The target is a bacterial transcriptional regulator of the Rrf2 family. Its binding site is a largely helical surface, where hydrophobic side chains are bordered by charged ones and by short loops. The starting design is a 69-residue minibinder that meets this surface with two helices and the loop between them.

Target sequence: MLSNAAKYGIRAIIFLAKNSNETKKIQAINIASGIQSPPAFLAKLLQLLAREDLISSSKGKGGGFYLTPENREHSMLDVIHAIDGKERLKKCFLGIEACNEDNLCEIHNIVVSFRKKMIKDFNEKRIGEFAD

Starting binder sequence: SRKEVLSAIASLLRKADKKLAKILANGDYNDEAFIEISDIYDKVFDILFDNGLSDEEKIELIKELAKKV

Here is the predicted structure of the unmutated complex.
Amino acid sequence: MLSNAAKYGIRAIIFLAKNSNETKKIQAINIASGIQSPPAFLAKLLQLLAREDLISSSKGKGGGFYLTPENREHSMLDVIHAIDGKERLKKCFLGIEACNEDNLCEIHNIVVSFRKKMIKDFNEKRIGEFAD
Amino acid sequence: SRKEVLSAIASLLRKADKKLAKILANGDYNDEAFIEISDIYDKVFDILFDNGLSDEEKIELIKELAKKV
């Protein structure tokens, strides 16, 4: 459904939305601790998100990752697309073009319905909304 | 049997979908709910396609997942 990287990216964005701003920057190790991610994996992911302008970073002592008002205007779907691309959410999860069993058809329909709900919700929410 | 495995999966996924529907209807959701349910889907399909598991083993693992939903 979502890649492991996308799941951690969503968690990282929500963490930054709740805890950061232009004067409160958070180091990658502290984000990783807060979302229970392997630090090296998350550091690469944060660099990707910064390159895509979904989050911001500054270097040096007192530096770290944070969200600007401009970052907060992006949708959560923009985060998923930056990590996984647009095509992953369209990919058939089961690899089944035709249902040959009644329960398999039902499972396929439940999966498609869940995917549609998730895409709709992530597209309708802005990153800034997760700050509470 | 394979039918019993697929039936157990369908039942679990219906339960997970009902849980999500309640969260969304209350207006109080967080992305943890979507991630958690996406993880359930991934685990179910890992079990389904594991040729090293018997059908009885698959059913038991699906039942264990259902307890967490």

All structures and outcomes here are computational predictions, untested by experiment. Every substitution is in the binder, and each variant is built on and compared with the reference, the highest-ranking design up to that point.

## Variant 1

Asp31Asn + Phe34Leu + Ser38Gln, all in helix 2, ranks lower than the starting design. In the reference, Asp31 lies against target Ile14 and Phe130, Phe34 against target Phe114, Met118, Asp121 and Phe122, and Ser38 against target Met1 and Phe114. The variant cannot be placed reliably on the target, so the responsible substitution is unknown.

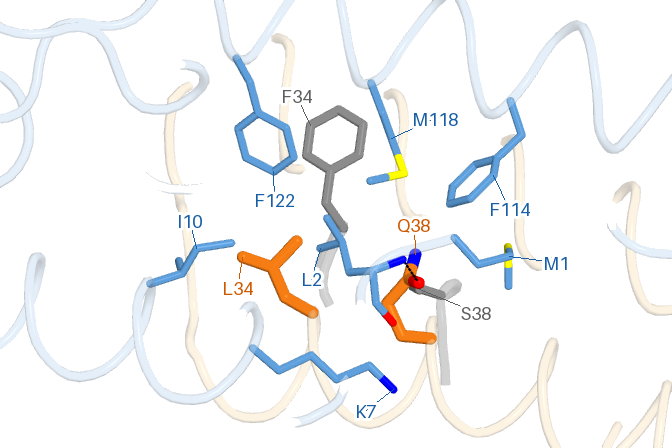
Ser38Gln and Phe34Leu near target Met1, Phe114, Met118 and Phe122, with old side chains gray, new ones orange and target residues blue. In every panel, a dashed line is a polar contact in that particular model; some don't hold up in repeat predictions, and the text doesn't count them.

## Variant 2

Phe49Asn is predicted to be neutral. The helix 2 phenylalanine only grazes target Leu94, and asparagine finds no lasting partner. The ring apparently contributes little here, and the reference is unchanged.

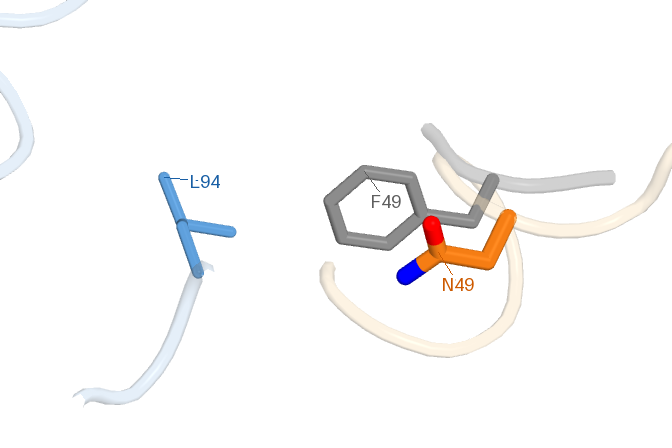
Phe49Asn beside target Leu94.

## Variant 3

With Leu6Gln + Ala16Leu + Asp31Met, predicted affinity rises, and this variant becomes the reference. Asp31 sat among hydrophobic residues, close to the like charge of target Asp121. Methionine removes that charge, keeps target Ile14 and Phe130, and extends to Ile10, Met76 and Phe122.

In helix 1, Gln6 gives up target Ile107, stays against Asn103 and Leu104, and hydrogen-bonds to Glu101. Position 16 has no persistent target contact before or after. The better chemical match at 31 is a plausible cause, although it is not tested alone.

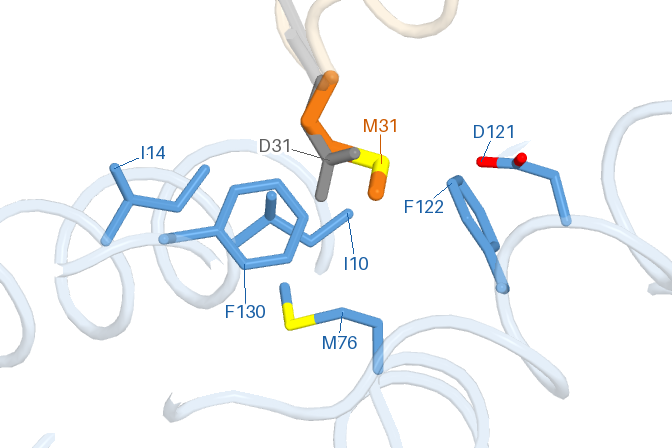
Asp31Met among target Ile10, Ile14, Met76, Asp121, Phe122 and Phe130.

## Variant 4

Tyr41Phe leaves predicted affinity essentially unchanged and is not retained. Either ring rests in helix 2 against target Met1, Val111 and Phe114, which suggests that the hydroxyl is dispensable on this nonpolar patch.

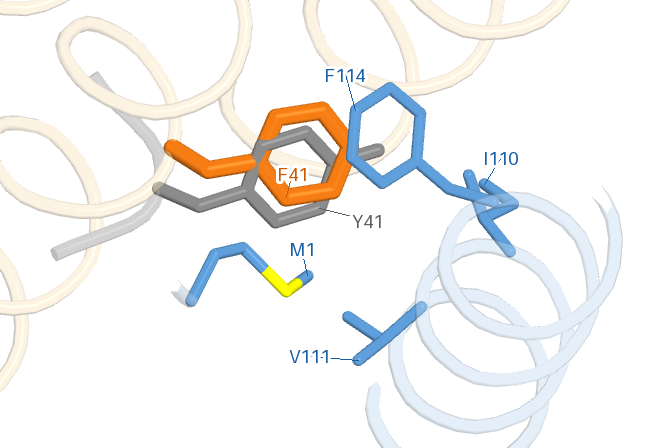
Tyr41Phe with target Met1, Ile110, Val111 and Phe114.

## Variant 5

The predicted effect of Gln6Trp + Ile9Val + Asp42Tyr is negative. Trp6 reaches target Ile107 but loses the glutamine's hydrogen bond to Glu101, while Val9 preserves the contact with Ile107. In helix 2, Asp42 formed a hydrogen bond to the backbone of target Met1 and a salt bridge with Lys7, whereas tyrosine merely leans on Met1. Trading these polar interactions for aromatic bulk may explain the decline.

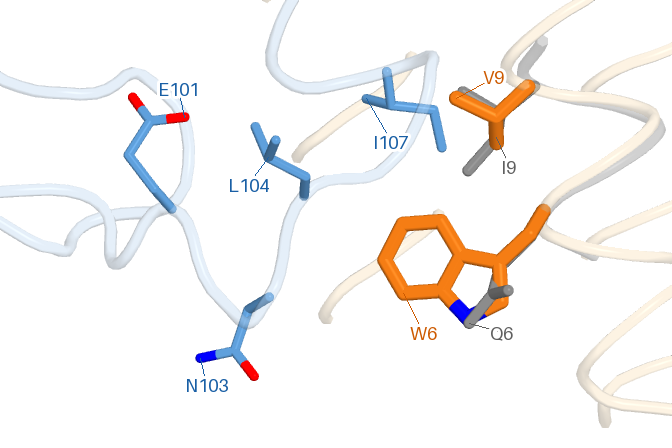
Gln6Trp and Ile9Val near target Glu101, Asn103, Leu104 and Ile107.

## Variant 6

Glu32Ala is predicted to be deleterious. It removes a salt bridge between helix 2 and target Arg11, and alanine offers no replacement contact. Because the substitution is made alone, it indicates that the glutamate is useful in this reference, probably through its charge.

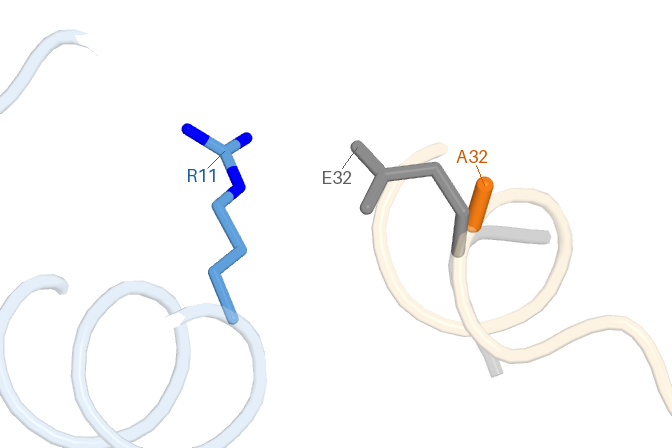
Glu32Ala opposite target Arg11.

## Variant 7

Gln6Tyr + Tyr29Arg + Phe34Ile + Ile35Gln ranks lower. Tyr6 exchanges the bond to target Glu101 for contact with Ile107. In the loop, Tyr29 hydrogen-bonded to target Asp121 and lay along Lys125, and arginine maintains neither interaction. Ile34 keeps only target Met118 from the phenylalanine's broad footprint, and polar Gln35 just brushes target Lys7, Ile10 and Arg11, where isoleucine fitted closely. Any of these losses could contribute.

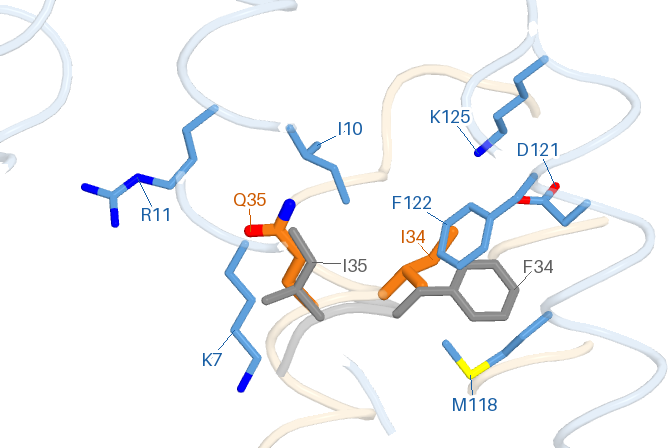
Phe34Ile and Ile35Gln with target Lys7, Ile10, Arg11, Met118 and Phe122.

## Variant 8

For Tyr29Ile + Ile35Leu + Asp42Glu, predicted affinity is lower. Ile29 moves to target Phe130 and cannot hydrogen-bond to Asp121. Leu35 meets the same target residues as isoleucine. Glu42 binds the backbone of target Met1 and Leu2 but loses the Lys7 salt bridge, suggesting that side-chain length matters as well as charge.

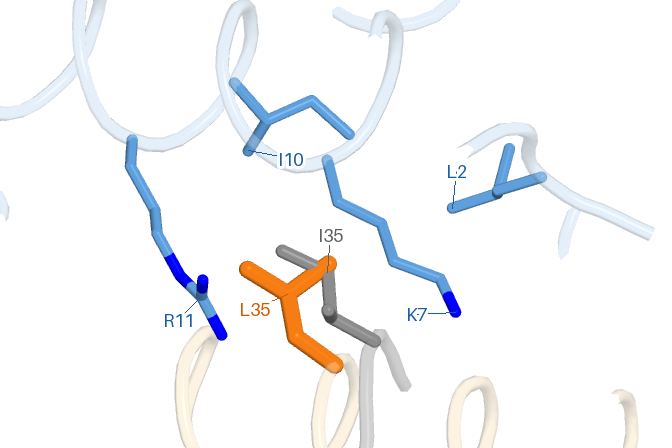
Ile35Leu beside target Lys7, Ile10 and Arg11.

## Variant 9

Arg2Gln + Arg14Met + Glu32Lys + Ile35Leu has a negative predicted effect. Salt bridges are lost from Arg2 to target Glu101, from Arg14 to target Glu106 and from Glu32 to target Arg11. Met14 settles against target Ile110, while Leu35 now only skims target Lys7 and Arg11. Poorer charge complementarity is a likely explanation, consistent with Glu32Ala.

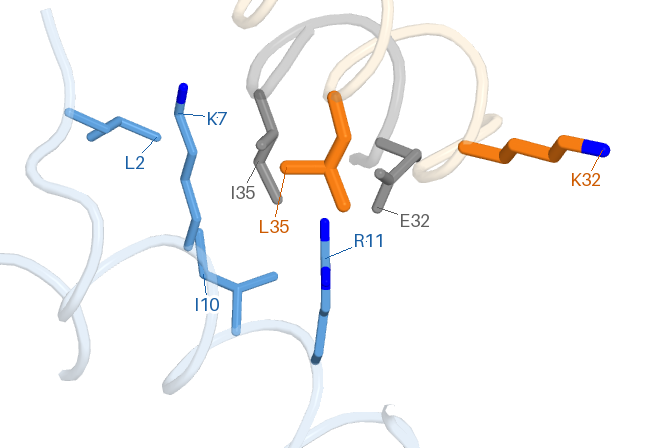
Ile35Leu and Glu32Lys near target Lys7, Ile10 and Arg11.

## Variant 10

With Ser7Arg + Arg14His + Tyr29Phe + Asp42Glu, predicted affinity falls sharply. No dependable bound arrangement emerges, so only the old contacts are informative. Ser7 was marginally in touch with target Asn103, Arg14 paired with target Glu106, and Asp42 paired with target Lys7. Phe29 lacks the hydroxyl available for bonding to target Asp121. The individual effects cannot be separated.

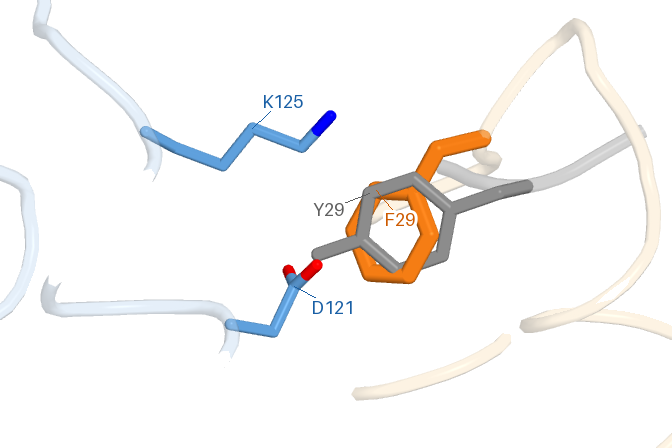
Tyr29Phe near target Asp121 and Lys125, with the variant overlaid on the reference pose.

## Variant 11

Gln6Ile + Leu13Trp + Ile37Tyr + Asp39Trp ranks far lower, and its position on the target is uncertain. In the reference, Gln6 bonds to target Glu101, Leu13 contacts target Ile110, Ile37 contacts target Phe114, and Asp39 forms a salt bridge with target Lys7. The new residues remove polar groups and add large rings to both helices, which may crowd the interface.

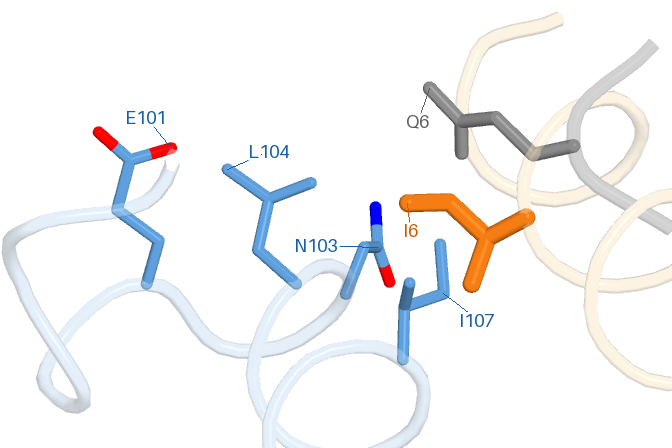
Gln6Ile near target Glu101, Asn103, Leu104 and Ile107.

## Variant 12

Gln6Met + Asp42Ser + Phe45Pro is predicted to be deleterious. Met6 turns to target Ile107 and gives up the Glu101 hydrogen bond. Ser42 remains loosely near target Met1, Leu2 and Lys7, without the aspartate's polar interactions. Pro45 keeps target Phe93 and Leu94 but loses Val111, and proline, which lacks a backbone NH, may also distort helix 2.

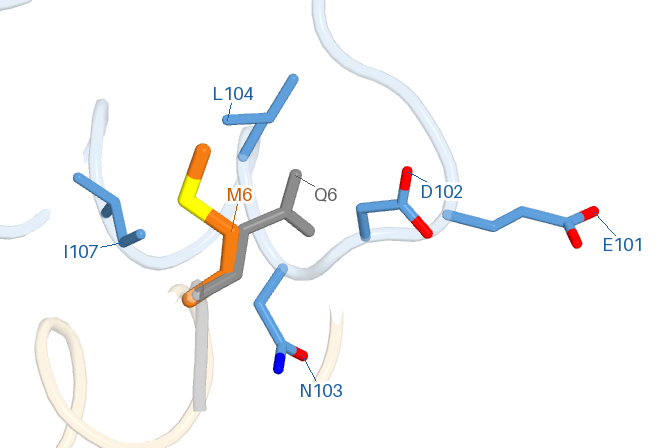
Gln6Met with target Glu101, Asn103, Leu104 and Ile107.

## Variant 13

Predicted affinity falls with Gln6Asp + Tyr29Leu + Phe45Met. Asp6 contacts target Ile107 and no longer bonds to Glu101, whose negative charge it shares. Leu29, like isoleucine earlier, leaves target Asp121 and Lys125 for Phe130. Met45 has only a glancing contact with target Phe93, where phenylalanine spanned Phe93, Leu94 and Val111. Lost hydrogen bonds and looser packing are both possible causes.

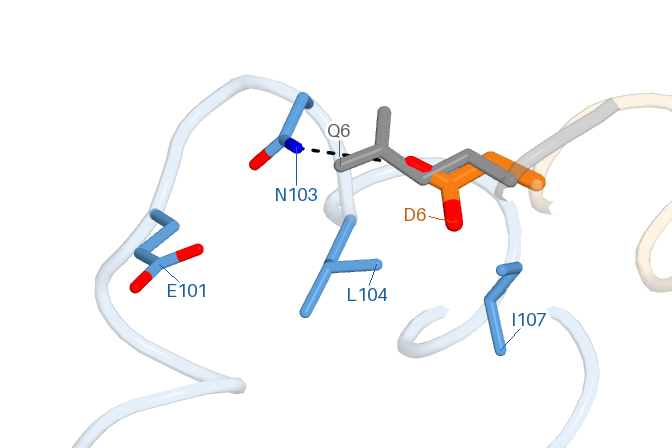
Gln6Asp near target Glu101, Asn103, Leu104 and Ile107.

## Variant 14

Phe49Trp is predicted to be beneficial and is carried forward. Phenylalanine rested against the side of target Leu94, whereas tryptophan hydrogen-bonds to that residue's backbone and lies against Gly95. Given that asparagine was neutral in the starting design, the gain may come from a ring that both reaches this loop and donates a hydrogen bond.

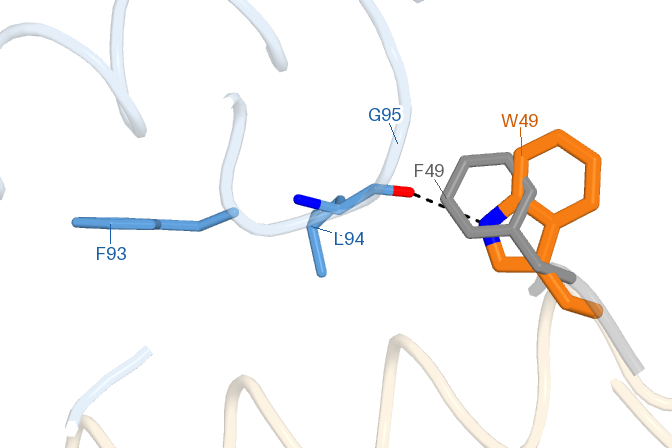
Phe49Trp against target Phe93, Leu94 and Gly95.

## Variant 15

Ser38Val + Tyr41Phe + Phe45Leu ranks higher and becomes the reference. Ser38 touched target Met1 and hydrogen-bonded to the Leu2 backbone. Valine forgoes that bond and nestles among target Leu2, Phe114 and Met118, a nonpolar setting that suits it. Phe41 exchanges target Leu94 for Ile110, and position 45 shifts from target Leu94 to Val111.

Helix 1 also gains contacts, from Ala10 to target Ile107, Asp17 to target Ile110 and Ala21 to target Lys117. Since Tyr41Phe was neutral alone, the gain may arise from the other substitutions or from their combined repacking.

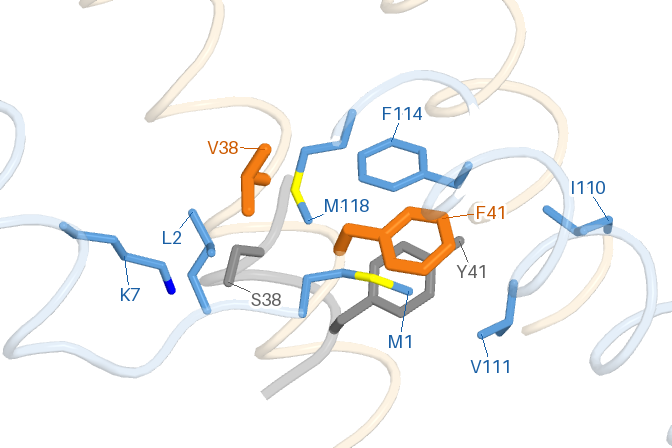
Tyr41Phe and Ser38Val with target Met1, Leu2, Ile110, Val111, Phe114 and Met118.

## Variant 16

The predicted effect of Arg14His + Asp17Phe + Leu20Ile + Ile35Glu is strongly negative. His14 loses the salt bridge with target Glu106. Phe17 lies along target Ser113, Phe114 and Lys117 but cannot pair with the lysine's charge as aspartate did. Ile20 keeps target Phe114 and loses Lys117. Glu35 gains a salt bridge with target Arg11 while abandoning Lys7 and Ile10. The new interactions appear insufficient to offset the lost charge pairs and packing.

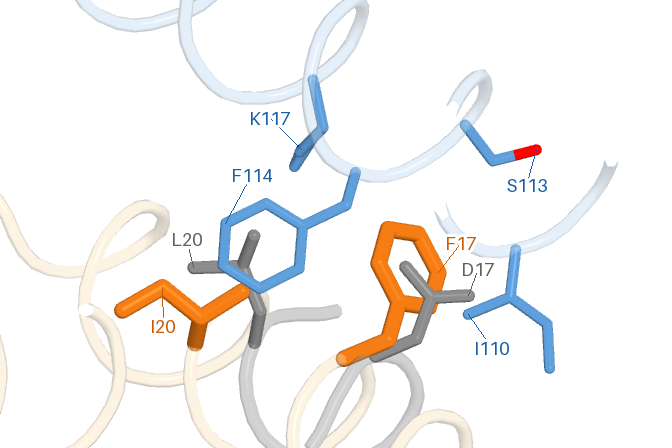
Asp17Phe and Leu20Ile near target Ile110, Ser113, Phe114 and Lys117.

## Variant 17

For Asp17Tyr + Phe41Asn + Leu45Met, predicted affinity is much lower. Small, polar Asn41 scarcely reaches target Met1, vacating the patch formed by Met1, Ile110, Val111 and Phe114. Tyr17 takes over that patch from helix 1 and loses the salt bridge with target Lys117, while Met45 moves from target Val111 to Phe93. Binder Ala10, Leu13 and Leu20 also lose contacts, suggesting that filling the patch from the other helix disturbs the wider fit.

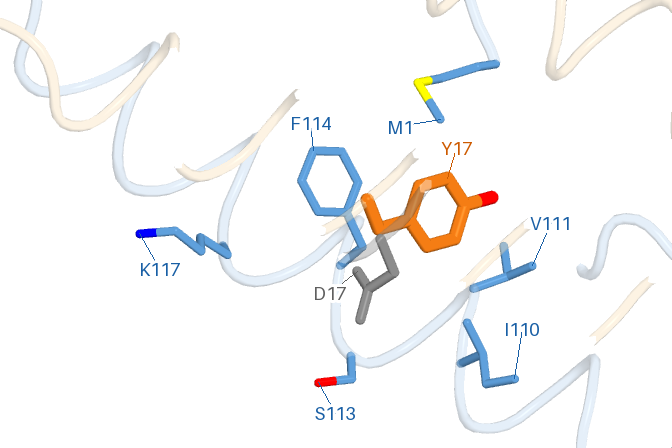
Asp17Tyr among target Met1, Ile110, Val111, Phe114 and Lys117.

## Variant 18

Lys3Glu + Ile23Ala + Phe34Asn + Trp49Ile has a positive predicted effect and is adopted as the reference. In helix 1, position 3 remains barely within reach of target Asn103, and position 23 has no lasting target contact. Asn34 gives up target Met118 and Phe122 and only brushes Asp121. Ile49 retains target Phe93 but not Leu94.

Elsewhere, Tyr29 gains target Phe130 and Met31 gains target Met76 and Lys125. However, the Gln6 bond to target Glu101 and the Glu32 salt bridge with target Arg11 disappear. Closer seating around the binder loop may help, but the contacts do not clearly explain the improvement.

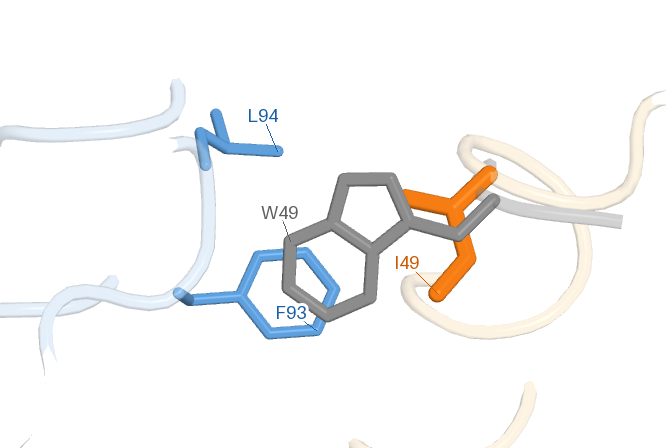
Trp49Ile beside target Phe93 and Leu94.

## Variant 19

Arg14Lys + Leu24Glu + Tyr29Lys + Phe41Tyr ranks far lower and yields no reliable model of the complex. In the reference, Arg14 pairs with target Glu106, Leu24 lies against target Lys117 and Asp121, and Tyr29 bonds to Asp121 while contacting target Lys125 and Phe130. Glu24 and Lys29 could each meet a like charge there. Tyrosine at 41, facing the target Phe114 patch, was tolerated earlier and seems a less likely cause.

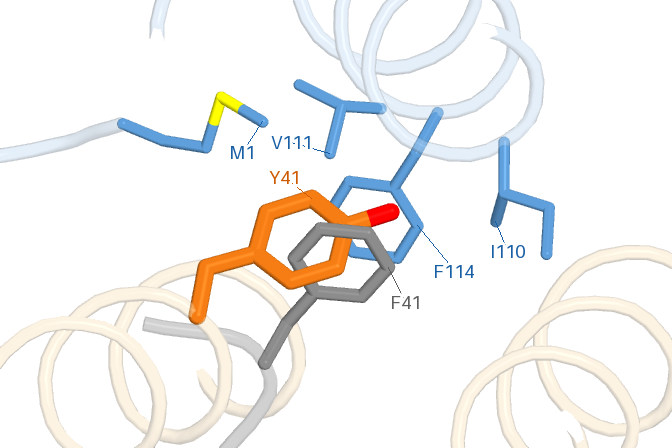
Phe41Tyr near target Met1, Ile110, Val111 and Phe114, with the variant superimposed on the reference pose.

## Overall result

Variant 18 is the best design. It ranks far higher than the start, and its interface is predicted with confidence. It carries Lys3Glu + Leu6Gln + Ala16Leu + Ile23Ala + Asp31Met + Phe34Asn + Ser38Val + Tyr41Phe + Phe45Leu + Phe49Ile.

Final binder sequence: SREEVQSAIASLLRKLDKKLAKALANGDYNMEANIEIVDIFDKVLDILIDNGLSDEEKIELIKELAKKV

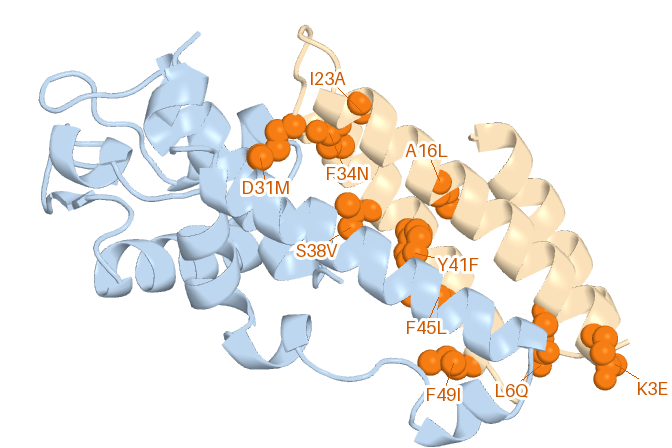
The final complex, with the target pale blue, the binder pale orange and side chains that differ from the start shown as orange spheres.

## What the target favors

The predictions favor a hydrophobic center, although most preferences are inferred from combined substitutions. Binder Met31 fills the patch around target Ile10, Ile14 and Phe130. An aromatic ring at 41, with Leu20, Ile37 and Val38, surrounds target Phe114. Ile9 and Leu13 cover target Ile107, Ile35 meets target Ile10, and nonpolar residues at 45 and 49 face the target Phe93 loop.

At the edges, they favor matched polar groups: Arg2 for target Glu101, Arg14 for target Glu106, Asp17 for target Lys117, Tyr29 for target Asp121, and Asp39 and Asp42 for target Lys7, with Asp42 also binding the target's N-terminal backbone. Gln6 and Glu32 are worth keeping, though their polar bonds are absent from the final model. Position 34 does not require a ring.

The changes to avoid are those that accompany lower predicted affinity: replacing these polar residues with bulky hydrophobic ones, putting polar residues at 35 or a small polar one at 41, and introducing proline into helix 2.